A nanobody against dynein light chain

A leucine stands at the start of a strand in dynein light chain, offering a hydrophobic side chain just beyond a polar loop. A helix nearby adds further aliphatic surface. This protein is the target, and the binder is a nanobody of 121 residues.

Target sequence: MNFASRRKMSARRRESRRWRDPLEKALRPENILLKETNASKAKASDAILLLGRAIEECGIENEIATFLKKKFDEKHGDTWQCIVGRNFGMHLDCVEFIHMYISKISILLFRC

Starting nanobody: QVQLVESGGGLVQAGGSLRLSCTASGYTSGIMAMAWYRQAPGKERELVAAIYKQGVEVYADSVKGRFTISRDNTKNTVSLQMDSLKPEDTAVYYCNARTLDEATLLAENFWGQGTQVTVSS

The two are predicted to dock like this:
């Protein structure tokens, strides 16, 4: 399902909390869990912080994935990939990965 | 099901140090992360620092280099060493524990009662 595009964090916050449903209330930085990673602690810490910022700036899952991928490419070098979704299975043999949850949303940030 | 007890708050002069401590009891086997949050009057509660089960530490930008989170896994105690304190650090500090039941994927947050930290100039 396509959510409305969100261009700016300030515009979203200015428009009222009626866009926030119960699931959006669960999308808070204090609900971020680190499930598994083989990346360095510094990269994992960056990923958790960036996910917190992405939640506040983005309105839909593919915006979060793009935000994380782009920020990681900028800071940690090319080429990162990111999958954000609720119910998916996967098996990847990657050089580095960081697997996080927020509520029932899974975020996989990886580089092969 | 998780009870959190904080200690170590108080009044300190700017530039000084404090060490907060938080001990978890009850259902502690499901704890995935422990954290400190703070709330100043009229402001929203904000993350200060977190430590994840895997040893990953996260800090708010405003406290990086000044605060250090650590955990004693055998005692389920998390500590926050606060150095170079500023008046802007004045707030009620809350301990947080995040649990996950991996069988059901149910997640919960548990909170302490809070401890006051006041930094005078």
């Amino acid at each position: 399902m396509n959510f409305a595009s969100r261009r700016k964090m300030s515009a979203r916050r200015r428009e009222s909390r009626r866009w926030r449903d119960p699931l959006e209330k669960a999308l808070r930085p204090e609900n971020i869990l680190l499930k598994e990673t083989n990346a360095s602690k510094a990269k994992a810490s960056d990923a958790i912080l960036l996910l917190g910022r992405a939640i506040e700036e983005c309105g839909i899952e593919n915006e979060i994935a793009t935000f994380l991928k782009k920020k990681f490419d900028e800071k940690h070098g090319d080429t990162w990939q990111c999958i954000v979704g609720r119910n998916f299975g996967m098996h990847l043999d990657c050089v580095e990965f960081i697997h996080m949850y927020i509520s029932k949303i899974s975020i996989l940030l990886f580089r092969c | 099901q998780v009870q959190l007890v904080e200690s170590g708050g108080g009044l300190v002069q700017a530039g000084g140090s404090l060490r907060l401590s938080c001990t978890a009891s009850g259902y502690t086997s499901g704890i995935m992360a422990m954290a400190w949050y703070r709330q100043a009057p009229g402001k929203e509660r904000e993350l200060v620092a977190a430590i994840y089960k895997q040893g990953v530490e996260v800090y708010a930008d405003s406290v990086k280099g000044r605060f250090t989170i650590s955990r004693d896994n055998t005692k389920n105690t998390v500590s926050l060493q606060m150095d170079s304190l500023k008046p802007e650090d004045t707030a009620v500090y809350y301990c947080n524990a995040r649990t996950l039941d991996e069988a059901t994927l149910l997640a919960e947050n548990f909170w302490g009662q809070g401890t006051q930290v006041t930094v005078s100039s």

All structures and binding outcomes here come from computation, and none has been measured. Residues are numbered sequentially along each chain, not by an antibody scheme. Edits are always in the nanobody, whose binding loops are CDR1, CDR2 and CDR3. Each variant is built on the best design so far and compared with it.

1. Y52L, V58A, R98K and N109F together are predicted to bind far worse. In the starting design, Y52 of CDR2 hydrogen-bonds to the backbone of target I32 and lies against target L33, L34 and I48, while V58 rests on the target helix at S45, I48 and L49. In CDR3, R98 bonds to the backbone of target E30 and I32, and N109 bonds to target N31. The variant cannot be placed reliably, and the loss cannot be assigned to any one edit.

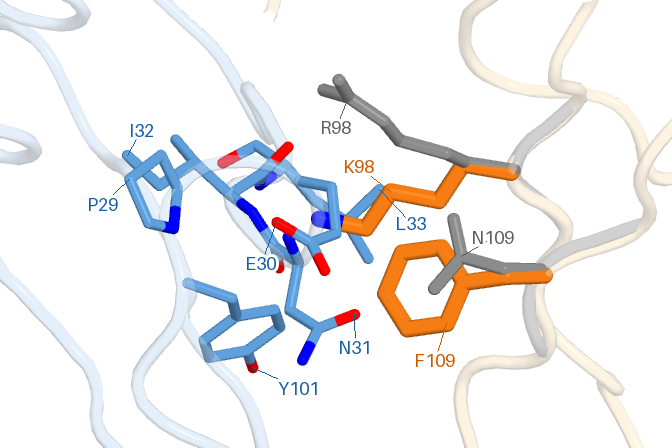
R98K and N109F, laid onto the earlier pose near target E30, N31, I32 and L33, with old side chains gray, new ones orange and target residues blue. These views use one predicted model apiece and draw its polar contacts as dashes; some don't hold up in repeat predictions, and the text doesn't count them.

2. With Y52E and N109Y, computed binding goes down sharply. The model finds no dependable arrangement of the complex. Glutamate would bring a charge to the hydrophobic target residues that the tyrosine ring covers, a plausible penalty, though the larger side chain at binder position 109 may also contribute.

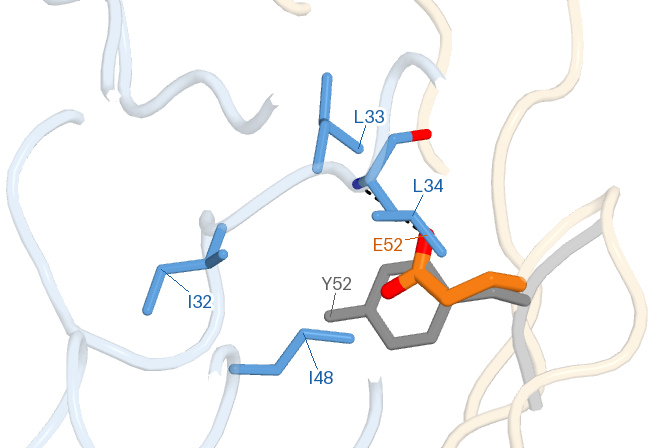
Y52E beside target I32, L33, L34 and I48.

3. E57K, in CDR2, ranks worse. Glutamate and lysine both hydrogen-bond to target S45 through their own backbone, so reversing the charge leaves that link intact. The contacts do not explain the loss.

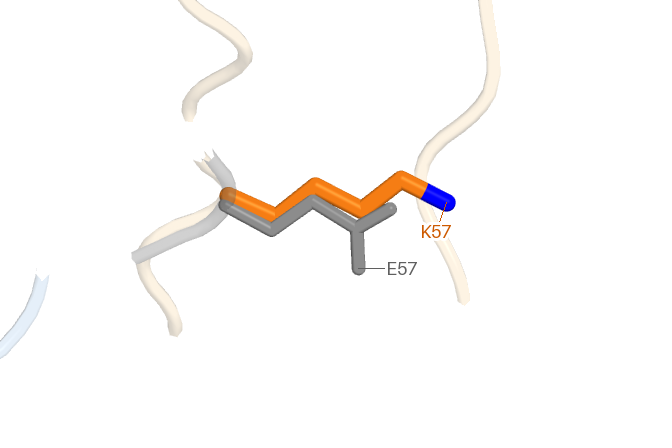
E57K, with no target residue close enough to be drawn.

4. M32V, Y52W, G55K and L105G give a large predicted loss. Before the edits, M32 of CDR1 leans on target L33, G55 of CDR2 grazes target K41, and L105 of CDR3 brushes target Y101 and K104. Afterwards the binder's position is uncertain. Tryptophan may be too bulky for the tyrosine's place, and the new lysine may repel target K41, but neither is tested alone.

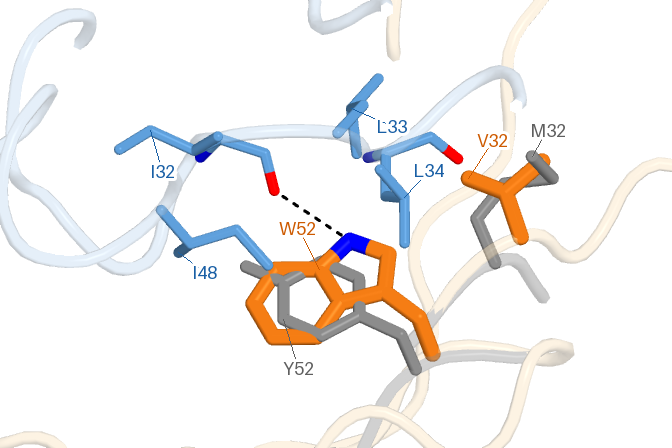
Y52W and M32V near target I32, L33, L34 and I48.

5. The variant with Q54N, V56H, V58A and R98K ranks far worse. In CDR2, Q54 originally bonds to the backbone of target L34 and K35, and V56 fits among target L34, K41, A44 and S45. No trustworthy pose emerges. A shorter amide might fail to reach the strand, and histidine might crowd the valine's niche. The starting design remains the best design so far.

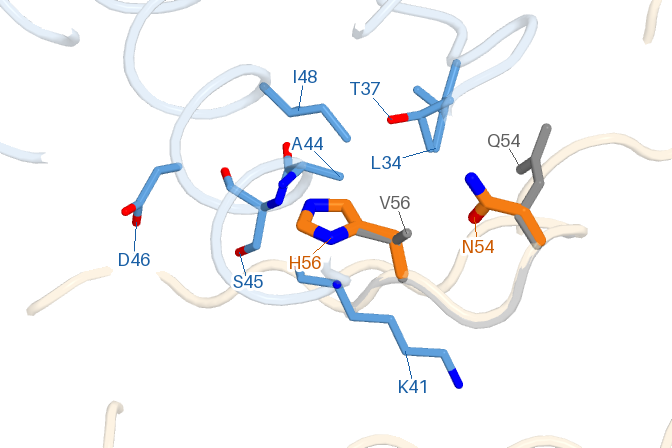
V56H and Q54N, laid onto the earlier pose near target L34, K41, A44 and S45.

6. V58T leaves predicted binding about the same. Threonine has valine's branched shape, with a hydroxyl replacing one methyl, and it covers the same target S45, I48 and L49. Binder L100 gains contact with target Y101, while Y52 loses its bond to the backbone of target I32. The edit is not carried forward.

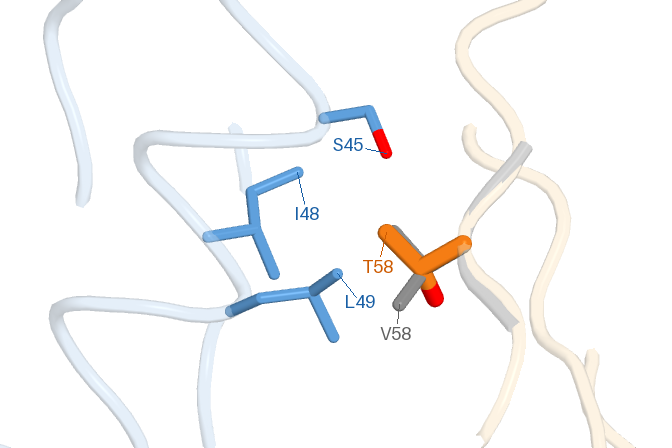
V58T against target S45, I48 and L49.

7. M32E is predicted to bind better. Glutamate lies against target L33 as methionine does, presumably using the hydrocarbon part of its side chain. In CDR3, L106 now meets target S103 and A107 meets target N31 and L33, although Q54 gives up its bond to target K35. No salt bridge appears, so the gain may come indirectly from a better seated CDR3. This variant becomes the best design so far.

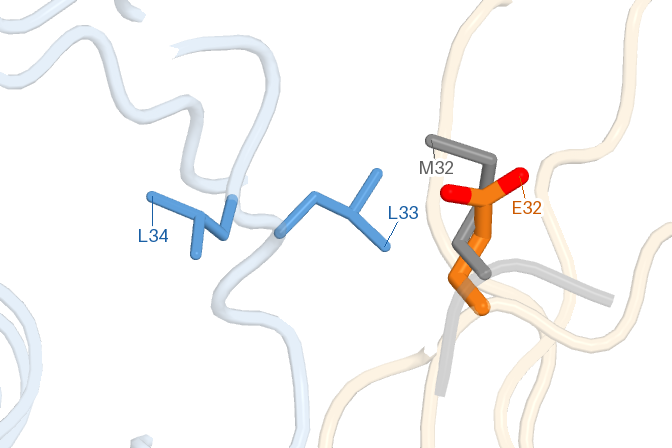
M32E beside target L33 and L34.

8. Pairing V58E with Y59P in CDR2 brings a large predicted loss. Of the valine's three partners on the target helix, glutamate keeps only I48. Position 59 trades a faint contact with target L49 for one with S45, and Y52 loses its bond to target I32. A carboxylate probably suits this aliphatic patch poorly, and proline may also distort the binder's backbone.

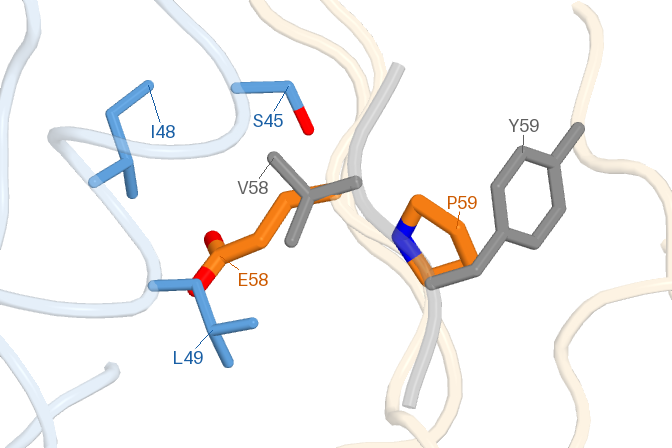
V58E and Y59P near target S45, I48 and L49.

9. Y52G, Q54F, G55Y and N109E rank far worse. The binder adopts a different pose, with F54 against target P29, I55, I64 and I105, and Y55 against target R86 and I105. G52 only skims target L27, and E109 has no lasting partner, whereas the asparagine bonds to target E30 and N31. The new aromatic contacts apparently do not make up for the original interface.

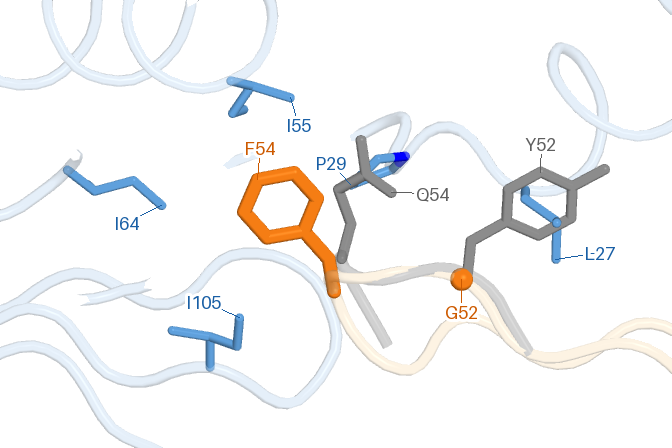
Q54F and Y52G, with the old binder laid onto the new pose, near target L27, P29, I55, I64 and I105.

10. A107R sends computed binding far down. Alanine in this CDR3 position sits against target N31 and L33, while arginine keeps only L33. Binder R98 also loses contact with both residues, and L106 leaves target S103. The long, charged side chain probably disturbs its neighbours in a space suited to something compact.

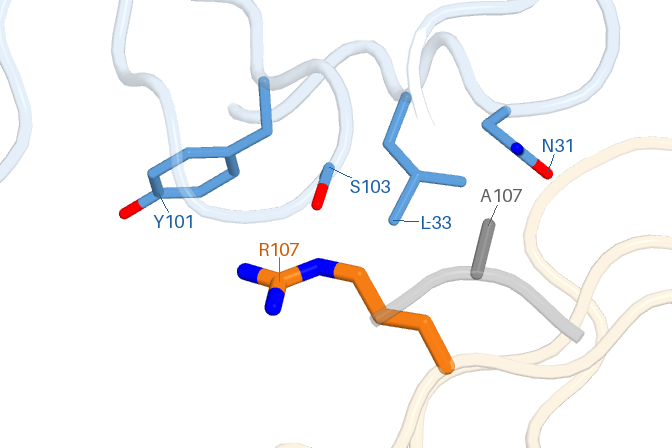
A107R among target N31, L33, Y101 and S103.

11. Y52N combined with R98Y is predicted to bind far worse. The model cannot settle on a placement. Both original residues bond to the backbone of target I32 and touch target L33, so the edits alter two supports of the same short segment. Asparagine offers little hydrophobic surface, and tyrosine lacks arginine's several hydrogen-bond donors. Either could matter.

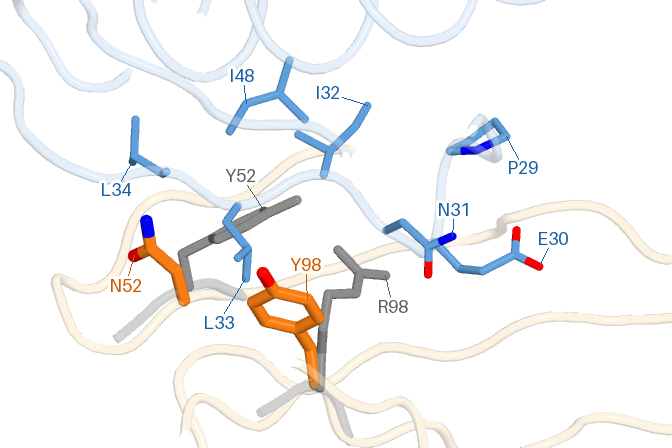
R98Y and Y52N, laid onto the earlier pose along target E30 to L34 and I48.

12. L105G and N109H yield a predicted gain. Histidine preserves the asparagine's bonds to target N31 and the backbone of target E30, and glycine, like leucine, makes only glancing contact around target S103. Binder L100 gains target Y101 and L106 gains target L23, while R98 lets go of target N31 and A107 of target L33. Glycine may allow CDR3 to bend more favorably, but the two edits cannot be separated. Both join M32E in the best design so far.

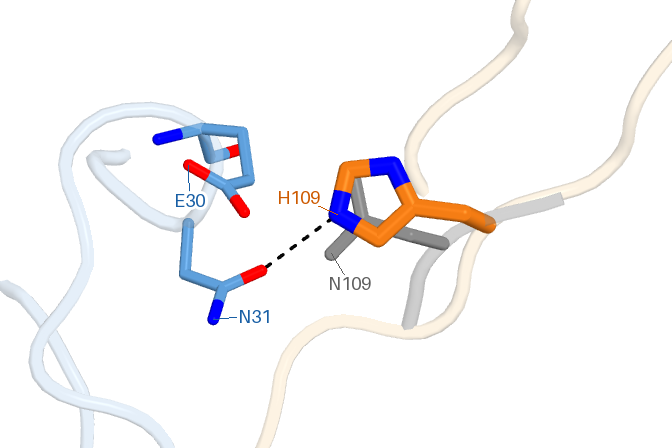
N109H beside target E30 and N31.

13. With V58T, A103V, G105L and H109N, the design ranks worse. Threonine keeps the helix contacts, and position 103 in CDR3 has no persistent partner before or after. The other two edits undo the previous variant: N109 keeps its hydrogen bonds but lies less closely against target E30, and L106 loses target L23. Y52 also loses target I32 and L33. The result fits a benefit from G105 and H109, without isolating it.

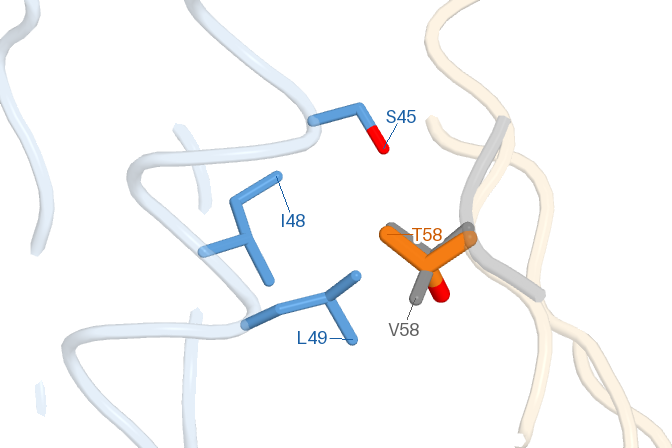
V58T beside target S45, I48 and L49.

14. Computed binding falls steeply for V58Y, A103D, G105D and A107P. Tyrosine retains only target L49 on the helix, suggesting that the ring does not fit where valine does. D103 finds no stable partner, D105 meets target K104, and P107 touches target N31 and L33. Meanwhile binder E32 loses target L33, L106 loses target L23, and H109 loses its bond to target E30.

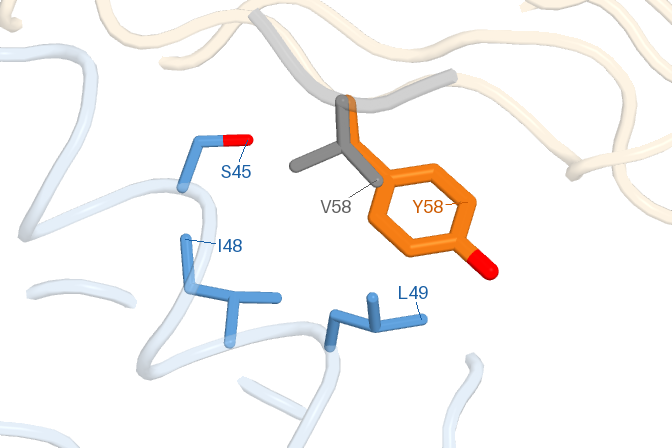
V58Y near target S45, I48 and L49.

15. Q54E, R98Y, L100W and H109N produce a large predicted loss. E54 lacks glutamine's amide donor and no longer bonds to the backbone of target L34. Y98 bonds to the backbone of target N31 instead of E30 and I32, W100 keeps target L33 but loses Y101, and N109 loses the backbone bond to target E30. In the binder framework, Y37 gains a hydrogen bond and R45 a salt bridge to target E30, though R45 also nears the like-charged target R28. These new links apparently cannot replace the old ones.

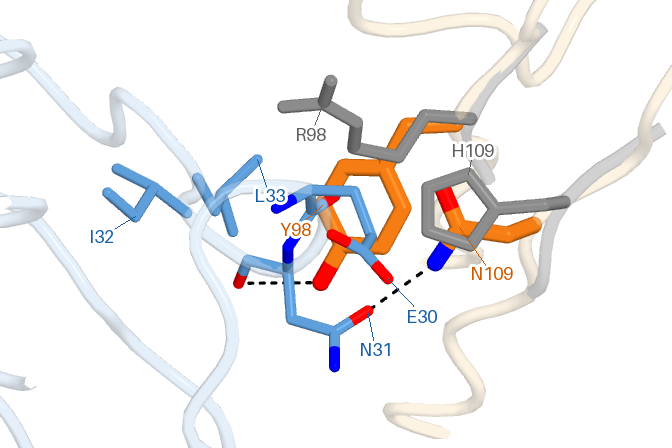
R98Y and H109N beside target E30, N31, I32 and L33.

16. E32Y with G105N is predicted to bind worse. Tyrosine still contacts target L33, and asparagine adds a hydrogen bond to the backbone of target S103. However, binder Y52 loses target L33, R98 loses its bond to target I32, and L100 loses target Y101. One or both larger side chains may displace these neighbours.

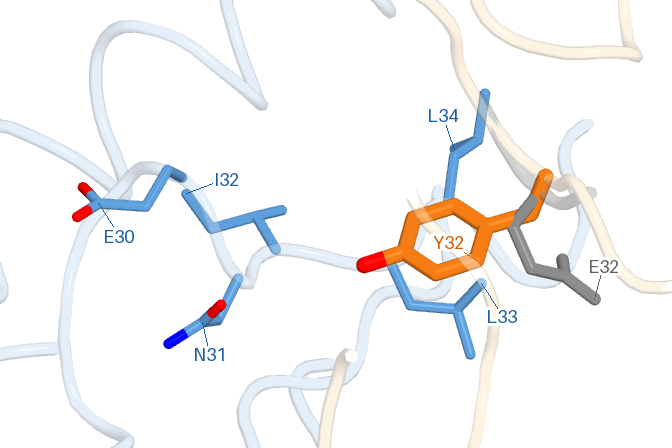
E32Y near target E30 to L34.

17. V58T, now on the design carrying E32, G105 and H109, ranks about the same. Threonine again covers target S45, I48 and L49. Binder Q54 regains its bond to the backbone of target K35, while Y52 loses target I32 and L33. Valine stays in the best design so far.

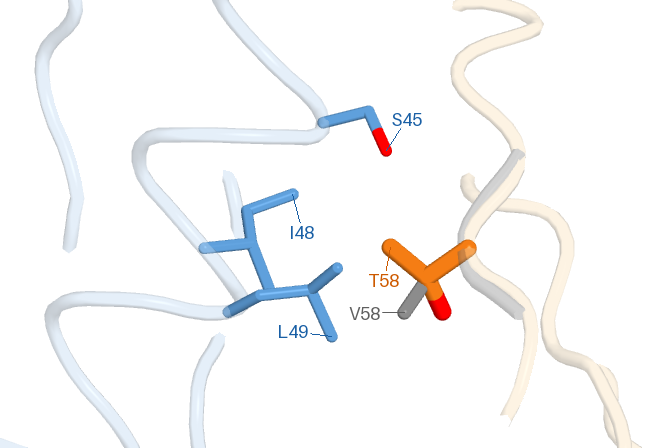
V58T on the target helix at S45, I48 and L49.

18. V58S is predicted to bind far worse. Serine only grazes target S45 and no longer reaches I48 or L49. Binder Y52 and Q54 change as they do with threonine, and H109 also loses its bond to target E30. Since serine is threonine without the methyl, the comparison suggests that this patch tolerates a hydroxyl but needs the branched carbon surface.

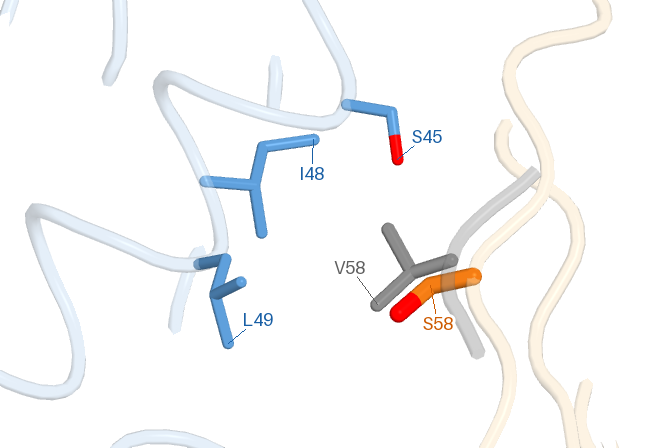
V58S facing target S45, I48 and L49.

19. A33V, G55D, V58T and A107V rank better. V33 in CDR1 makes light contact with target I32 and L33, where alanine has no regular partner. V107 adds target L33 to its contact with N31, and T58 keeps the helix contacts. D55 stays at the edge of target K41, a complementary charge, though no salt bridge is seen. Binder Q54 moves its backbone partner from target L34 to T37, the backbone of A103 bonds to target K104, Y52 loses target I32 and L33, and K53 approaches the like-charged target K35. V58T is neutral alone, so the gain probably involves the other edits. All four are kept.

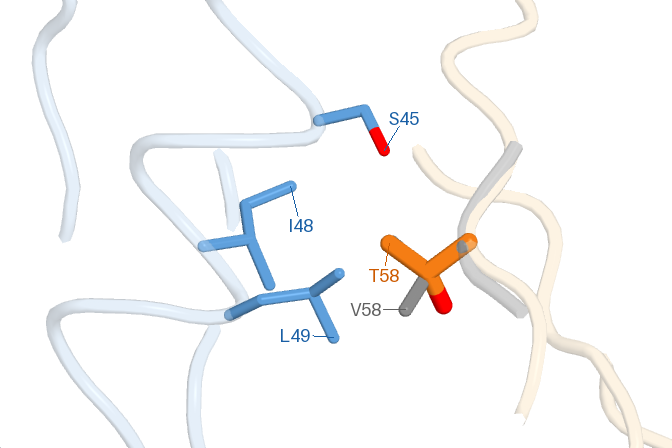
V58T next to target S45, I48 and L49.

The best design overall carries M32E, A33V, G55D, V58T, L105G, A107V and N109H. It is predicted to bind far better than the start, and its interface is modelled with confidence.

Final nanobody: QVQLVESGGGLVQAGGSLRLSCTASGYTSGIEVMAWYRQAPGKERELVAAIYKQDVETYADSVKGRFTISRDNTKNTVSLQMDSLKPEDTAVYYCNARTLDEATGLVEHFWGQGTQVTVSS

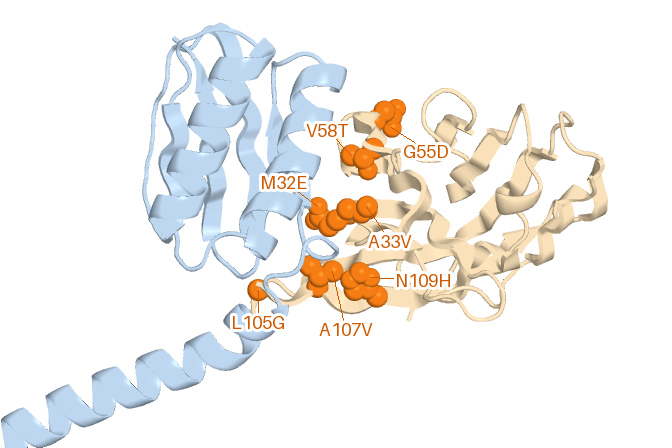
The whole final complex, with the target pale blue, the binder pale orange and side chains that differ from the start as orange spheres.

The predictions favor a binder that surrounds target L33 and holds the loop and helix on either side. Binder E32, L100 and V107 cover that leucine, and L100 and L106 extend the hydrophobic contact to target Y101, P22 and L23. Position 107 appears to want a small nonpolar residue, and arginine there is a large predicted loss. Target E30 and N31 take hydrogen bonds, which R98 and H109 supply.

On the target helix, the predictions favor compact, branched side chains: valine at binder position 56, and valine or threonine at 58. Serine at 58 ranks far worse, as do variants containing alanine, glutamate or tyrosine there. Y52 spans target L34 and I48, and Q54 bonds to the target strand's backbone. Every variant replacing Y52, Q54, V56 or R98 ranks far worse, although always with other edits present, so keeping them is prudent but their separate worth is unknown.

The predictions also favor glutamate over methionine at binder position 32 and over lysine at 57, and glycine at 105 in company with H109. They argue against trading the fit around target L33 and I48 for extra bulk or a new polar contact elsewhere.